The target was a STAS domain-containing protein from Gemmatimonadota.

Target sequence: MSSIAVVEAPVPSLVAPFRLTSDHRLDFRRASLEALAAAAQAGEPAVSIDLTRTIELDASGLGVLVLLQKRARERGLRTRLVNPARAVREMLQLTRLDSLFELVTLE

Starting binder sequence: MSENESNEVDIQILEILESMGEILTSKEGKNLSKKKKKMIFDILYWILAELKDMLNTEETEKQEKKTTIEELIEMMHEYKKEALQ

This is the structural model for those sequences.
């Protein structure tokens, strides 16, 4: 009988697509706000967006993330970005938007 | 979160956007490449556009807050012209 290690990777509120670009902005916005509503109804302290597989994120995608953060704060939730690529982190730092999000790296 | 004040437009976000616009037109901004400046301004414009769209479509807001966002968009446009000449 092997010992089962408890994996503490929380289930994200939403798994982001490979490309967060203008072509998918409205779909992502809808899904993000739905994920926020579900997290809030479940009493979770944060809405979590899993960026592990996201290879491209442009300005329009960042705009949706900021909108999501504003809506989450209105409901008392933090916004967690899981495994953001280095380029995403750099964009957030350059715009000083990194203070709006909880940036988490999971291995 | 300040619920007793009208914060339908997030003051923290607006302060960050205002600060970034000032930095990009300052001496600090001269060290950034033109390509990076354009990327940053695109991000700022999209953020403001999303906030404005939110006020128009999902939350009916007082005209004052919508005007504040519109003023920031105009300021970002002027900062962009100055920084990217």
């Amino acid at each position: 009988m092997s010992s089962i290690a408890v994996v503490e990777a929380p289930v994200p509120s939403l798994v982001a697509p490979f490309r967060l670009t203008s072509d998918h902005r409205l779909d992502f916005r809808r899904a993000s706000l739905e994920a926020l509503a579900a997290a809030a109804q479940a009493g979770e302290p944060a809405v979590s967006i899993d960026l592990t597989r996201t290879i491209e994120l442009d300005a329009s995608g960042l705009g949706v993330l900021v909108l999501l953060q504003k809506r989450a704060r209105e409901r008392g939730l933090r916004t967690r970005l899981v495994n953001p690529a280095r380029a995403v982190r750099e964009m957030l730092q350059l715009t000083r938007l990194d203070s709006l999000f909880e940036l988490v790296t999971l291995e | 979160m300040s619920e007793n004040e009208s914060n339908e437009v997030d003051i923290q976000i607006l302060e960050i956007l205002e600060s970034m616009g000032e930095i990009l037109t300052s001496k600090e901004g001269k060290n950034l490449s033109k390509k990076k400046k354009k990327m940053i301004f695109d991000i700022l414009y999209w953020i403001l556009a999303e906030l404005k769209d939110m006020l128009n479509t999902e939350e009916t807001e007082k005209q004052e807050k919508k005007t504040t966002i519109e003023e920031l968009i105009e300021m970002m446009h002027e900062y962009k012209k100055e920084a990217l000449q």

All structures and binding effects described here were inferred by computation, not observed in experiments.

The first variant combined the binder replacements E8Q, Q12E, M20Y and D53Q. Q12 had hydrogen-bonded to target R73 and rested against L100, M20 had touched target T95, and D53 had formed a salt bridge with target R29; E8 had no stable partner. The combination was predicted to impair binding severely relative to the starting design. No reliable bound structure emerged. The lost charge at 53 or the bulky ring at 20 may have contributed, but their effects could not be separated.

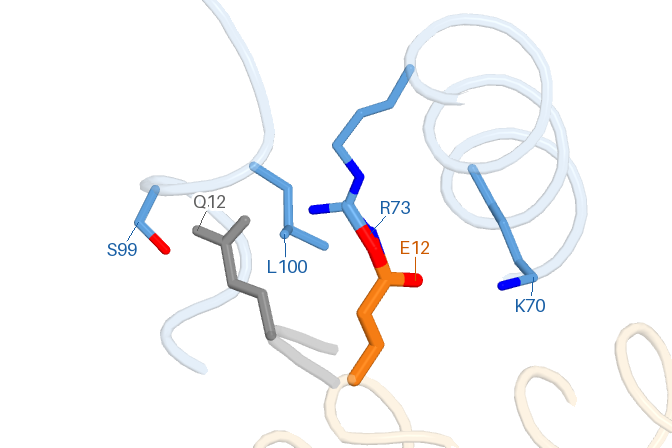
Q12E is shown near target K70, R73, S99 and L100, with the old side chain gray, the new one orange and target residues blue. In every panel, a dashed line is a polar contact in that particular model; the discussion ignores those that don't recur across predictions.

I23E and I40Q replaced binder isoleucines that had lain against target R96 and L94, respectively. With this pair, the binder's engagement with the target was expected to be greatly weakened. The complex could not be modelled with confidence. Both replacements put polar groups where hydrocarbon had met the target, and at 40 this plausibly made a poorer partner for leucine.

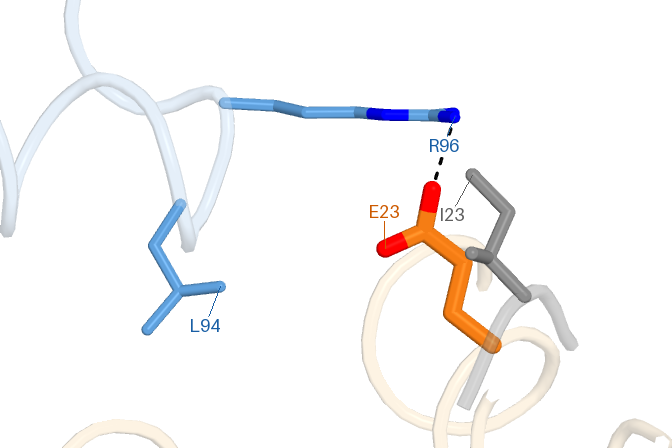
I23E is shown with target L94 and R96.

The next variant carried M1N, L51W, D53N and M54R. Binder M1 had made no lasting contact, while L51 had touched target K70, D53 had paired with R29, and M54 had lain across L67, K70 and R71. Predicted binding was far poorer than for the running best. The binder's placement was uncertain. Removing an acid and adding an arginine beside these basic target residues may have been electrostatically unfavorable, and tryptophan may have crowded the site.

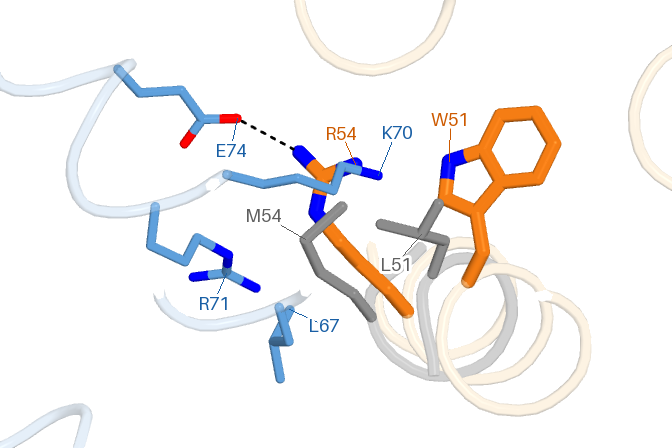
M54R and L51W are shown with target L67, K70, R71 and E74.

I13V shortened a binder side chain that had grazed target V66 and K70, and D53N removed the charge that had paired with target R29. Together they were computed to impair binding heavily. No dependable pose was found. Neutralizing 53 had now featured in three such variants, suggesting that its charge mattered, although it was never changed alone.

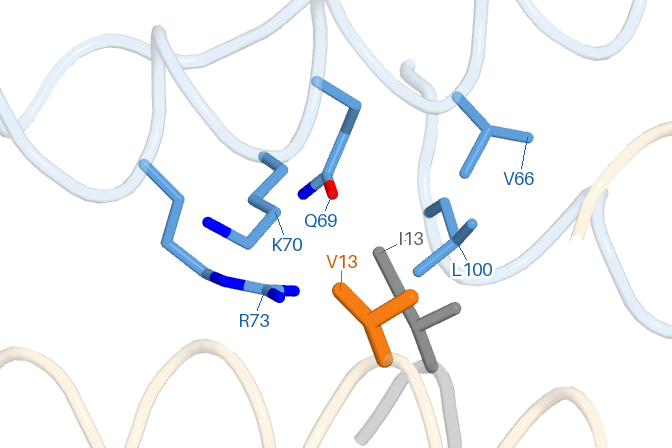
I13V is shown with target V66, Q69, K70, R73 and L100.

E3L, S19L, M39V and E50Q were introduced together. Binder E3 had no regular partner, S19 had brushed target R96, and M39 had touched M91. E50 had lain against target G63, V64 and L67 while forming salt bridges with R25 and R29. Engagement was predicted to be much weaker, and the bound arrangement remained unresolved. E50Q was a likely contributor, since glutamine keeps the shape of glutamate but lacks the charge that complements arginine.

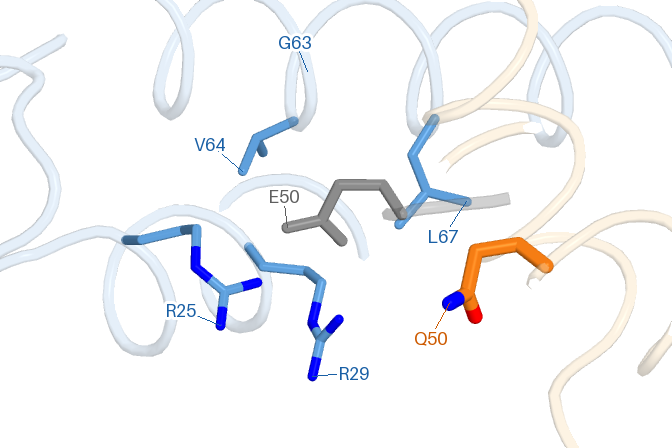
E50Q is shown in superimposed designs with target R25, R29, G63, V64 and L67.

E5L altered a position early in the binder's first helix that had made no consistent target contact. Carrying it, the binder was improved in predicted binding and became the running best. L5 settled against target E74, binder S6 gained a hydrogen bond to that residue, and binder V9 met target R73. Exchanging an acid for a hydrophobic side chain probably let this end of the helix approach the acidic E74.

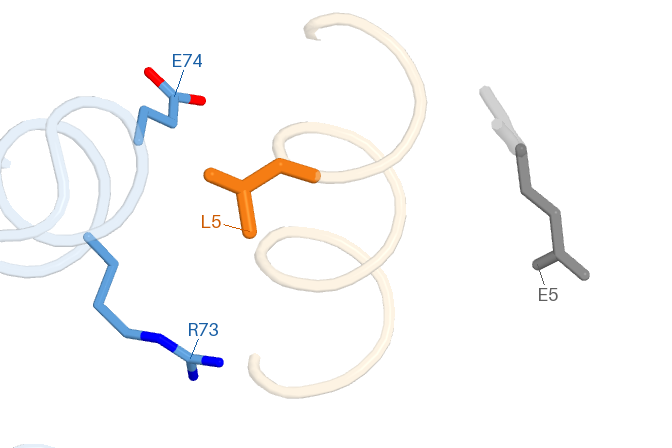
E5L is shown in superimposed designs with target R73 and E74.

On this new background, I40L and I47L changed residues in the binder's third helix. I40 now touched target T95, and I47 touched V66 and L97. The pair was predicted to damage binding severely, and no trustworthy complex was obtained. Leucine matches isoleucine in size and hydrophobicity but branches farther from the backbone, so shape probably mattered at one or both sites.

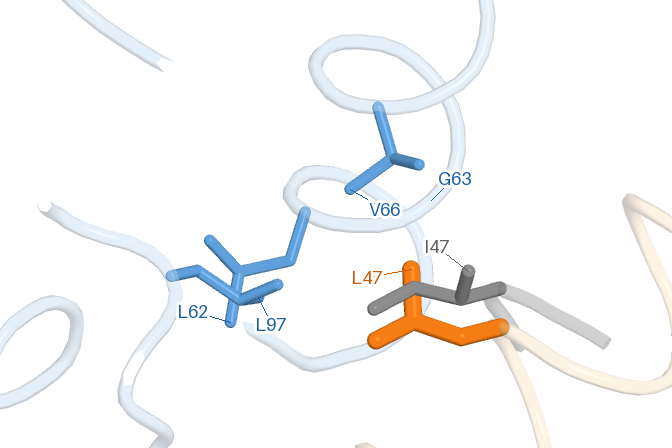
I47L is shown with target L62, G63, V66 and L97.

T57E added a charge in the binder's fourth helix, at a position with no persistent target contact. With this replacement, engagement was expected to be weaker. E57 likewise found no partner, and a contact between binder D42 and target A59 disappeared. The contacts did not explain how the replacement caused this.

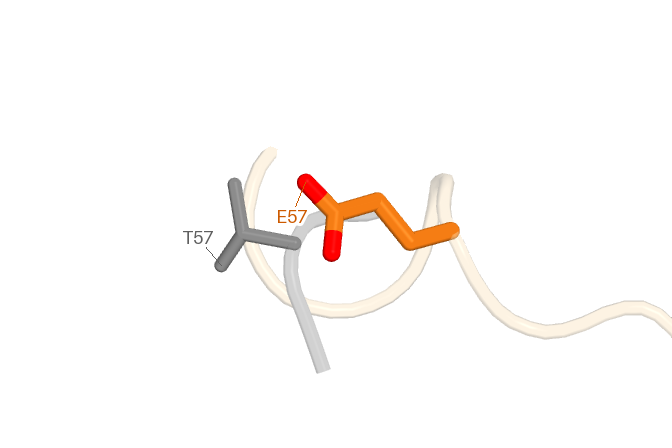
T57E is shown in superimposed designs, with no target residue close enough to draw.

Another variant combined I16L, M20G, D42L and E58D. Binder I16 had rested on target R96 and L100, M20 on T95 and D42 on A59, while E58 had formed a salt bridge with target R71. Modelled binding fell far below that of the running best, without a credible pose. Glycine at 20 removed a contacting side chain and could have destabilized the helix, though the other replacements may have shared responsibility.

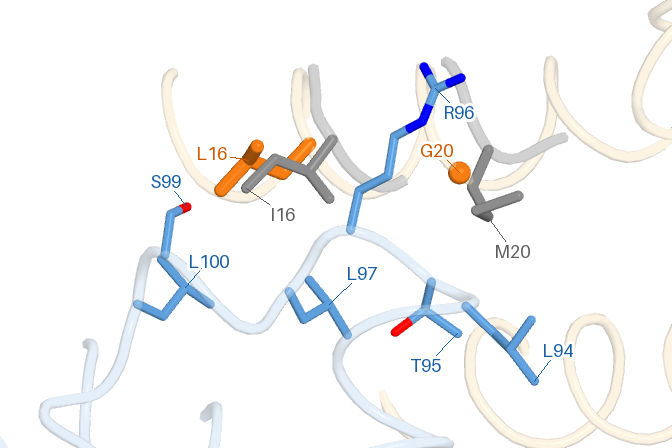
I16L and M20G are shown with target L94, T95, R96, L97, S99 and L100.

E59D shortened an acidic binder residue that had no stable partner on the target. It was predicted to impair binding. D59 also stayed out of contact, while binder Q12 lost target L100 and binder D42 lost target A59. Aspartate is less favorable in helices than glutamate, so an indirect structural effect was possible, but the contacts offered no direct explanation.

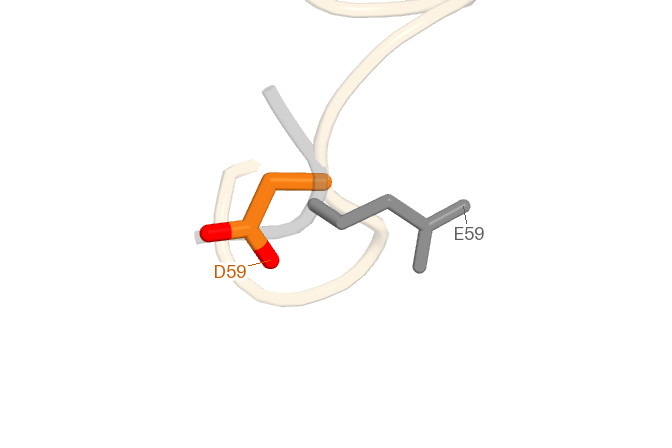
E59D is shown, with no target residue near enough to draw.

I47V and D53E trimmed the binder residue touching target V66 and L97 and lengthened the acid paired with target R29. Engagement was predicted to be enhanced, and both were carried forward. V47 kept V66 but lost L97, which binder I16 picked up, and binder D42 lost its hold on target A59. E53 formed salt bridges with both R25 and R29 of the target. Its longer reach may have helped, and valine preserved isoleucine's branching near the backbone, but neither replacement was tested alone.

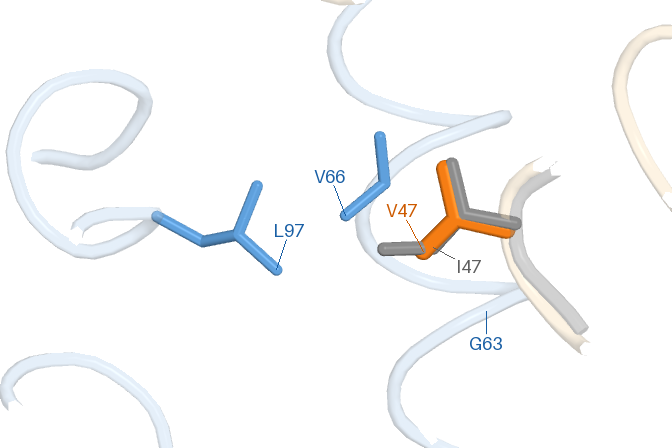
I47V is shown with target G63, V66 and L97.

D10T, S19Q, E58K and M76A followed. Binder D10 had formed a salt bridge with target K70 but sat near the like-charged E74. S19 had only skimmed target R96, E58 had paired with R71, and M76 had no steady contact. This variant was greatly improved in predicted binding and became the running best.

T10 only grazed target K70, Q19 hydrogen-bonded to target R96, and neither K58 nor A76 held a contact. Binder E53 switched from target R25 and R29 to R71, the backbone of binder M54 hydrogen-bonded to R25, and binder M20 reached target L97, while binder I40 lost T95. Relief of repulsion near E74 and the new hydrogen bonds plausibly outweighed the lost interactions, though no single replacement could be credited.

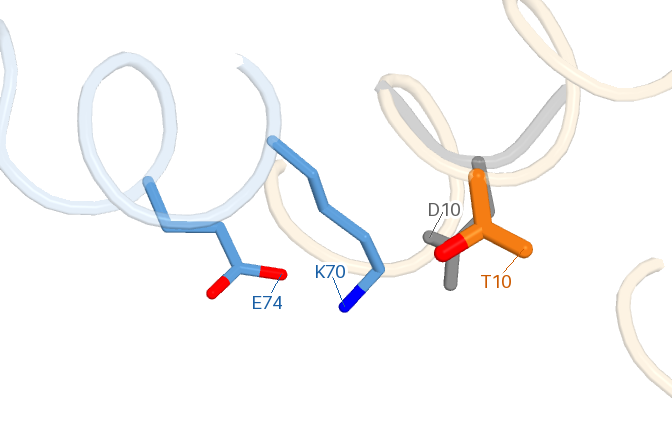
D10T is shown with target K70 and E74.

The next combination was I23P, D42I, L55Y and T57A. Binder I23 had lightly touched target L94 and R96, and D42 had brushed A59. L55 now lay against target R29, and T57 touched S22 and hydrogen-bonded to R25. The set was computed to weaken binding sharply, and the binder could not be placed reliably. Proline may have disrupted the first helix, and alanine at 57 lacked the hydroxyl suited to bonding with arginine.

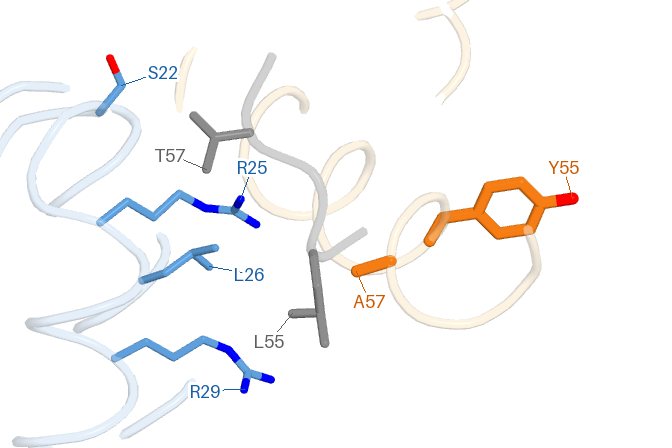
T57A and L55Y are shown in superimposed designs with target S22, R25, L26 and R29.

M1V and I16Y replaced a binder residue now touching target E74 and one nestled among target R96, L97 and L100. Engagement was expected to be strongly impaired. No convincing bound structure resulted. Tyrosine may have fitted poorly in a site that accommodated isoleucine, although M1V could also have contributed.

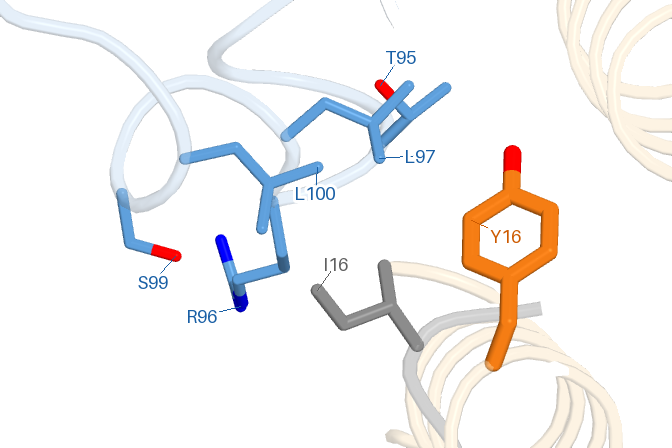
I16Y is shown with target T95, R96, L97, S99 and L100.

Q12I, D42V, E53Y and L55D were then combined. Binder Q12 had hydrogen-bonded to target R73, D42 had grazed A59, E53 had paired with R71, and L55 had rested against R29. Predicted binding was far below that of the running best.

The binder shifted, with I12 meeting target K70, V42 meeting A59, and Y53 lying against R29 and L67; D55 found no stable partner. Binder Q19 gained hydrogen bonds to the target backbone at T95 and R96, but binder L5 and S6 lost target E74, which binder E8 now approached. The new contacts apparently did not offset this repulsion and the lost polar interactions.

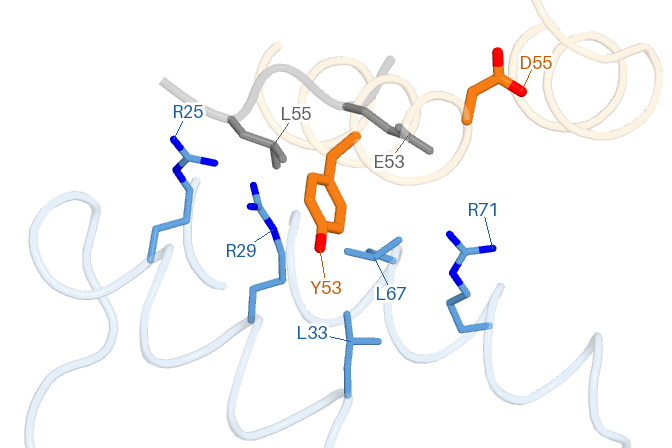
E53Y and L55D are shown with target R25, R29, L33, L67 and R71.

K27P changed a binder residue without a regular target contact, and I43V shortened one that had touched target A59, L62, M91 and T95. The pair left predicted binding about the same and was not carried forward. P27 made no steady contact, and V43 kept all its partners except M91, while binder M39 gained target L94. Valine probably preserved enough of the hydrophobic fit.

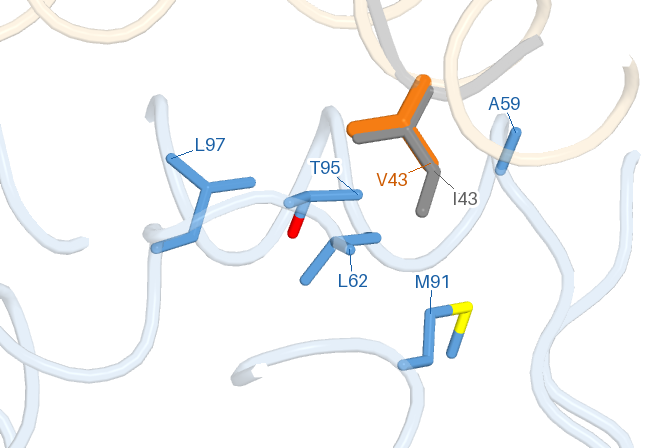
I43V is shown with target A59, L62, M91, T95 and L97.

The best design overall carried E5L, D10T, S19Q, I47V, D53E, E58K and M76A. Its interface was modelled with confidence, and its predicted binding was far better than that of the starting design.

Final binder sequence: MSENLSNEVTIQILEILEQMGEILTSKEGKNLSKKKKKMIFDILYWVLAELKEMLNTKETEKQEKKTTIEELIEMAHEYKKEALQ

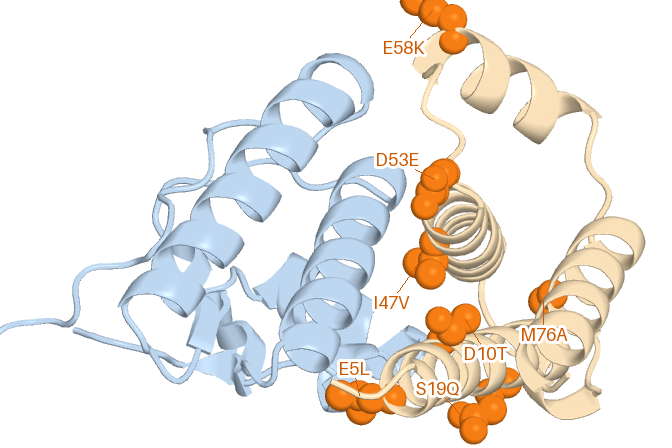
The final complex is shown with the target pale blue, the binder pale orange and side chains differing from the start as orange spheres.

For this target, the predictions favored aliphatic binder side chains at 13, 16, 20, 39, 40, 43 and 47, covering the surface formed by target L62, V66, M91, L94, T95, L97 and L100. Binder W46 lay alongside, against target R25, A59 and S60. Isoleucine or valine suited 43 and 47, whereas variants with leucine at 40 and 47 or tyrosine at 16 or 20 fared poorly.

The target's basic residues appeared to call for acids and hydrogen-bonding groups: binder E50 for R25 and R29, E53 for R71, Q12 for R73, Q19 for R96 and T57 for R25. Near target E74, the predictions favored leucine at binder position 5, the only gain traced to a single replacement, and probably a neutral residue at 10. They argued against neutralizing 50 or 53, placing acids near target E74, and putting glycine or proline in the binder's first helix, although these cautions rested largely on variants with several replacements.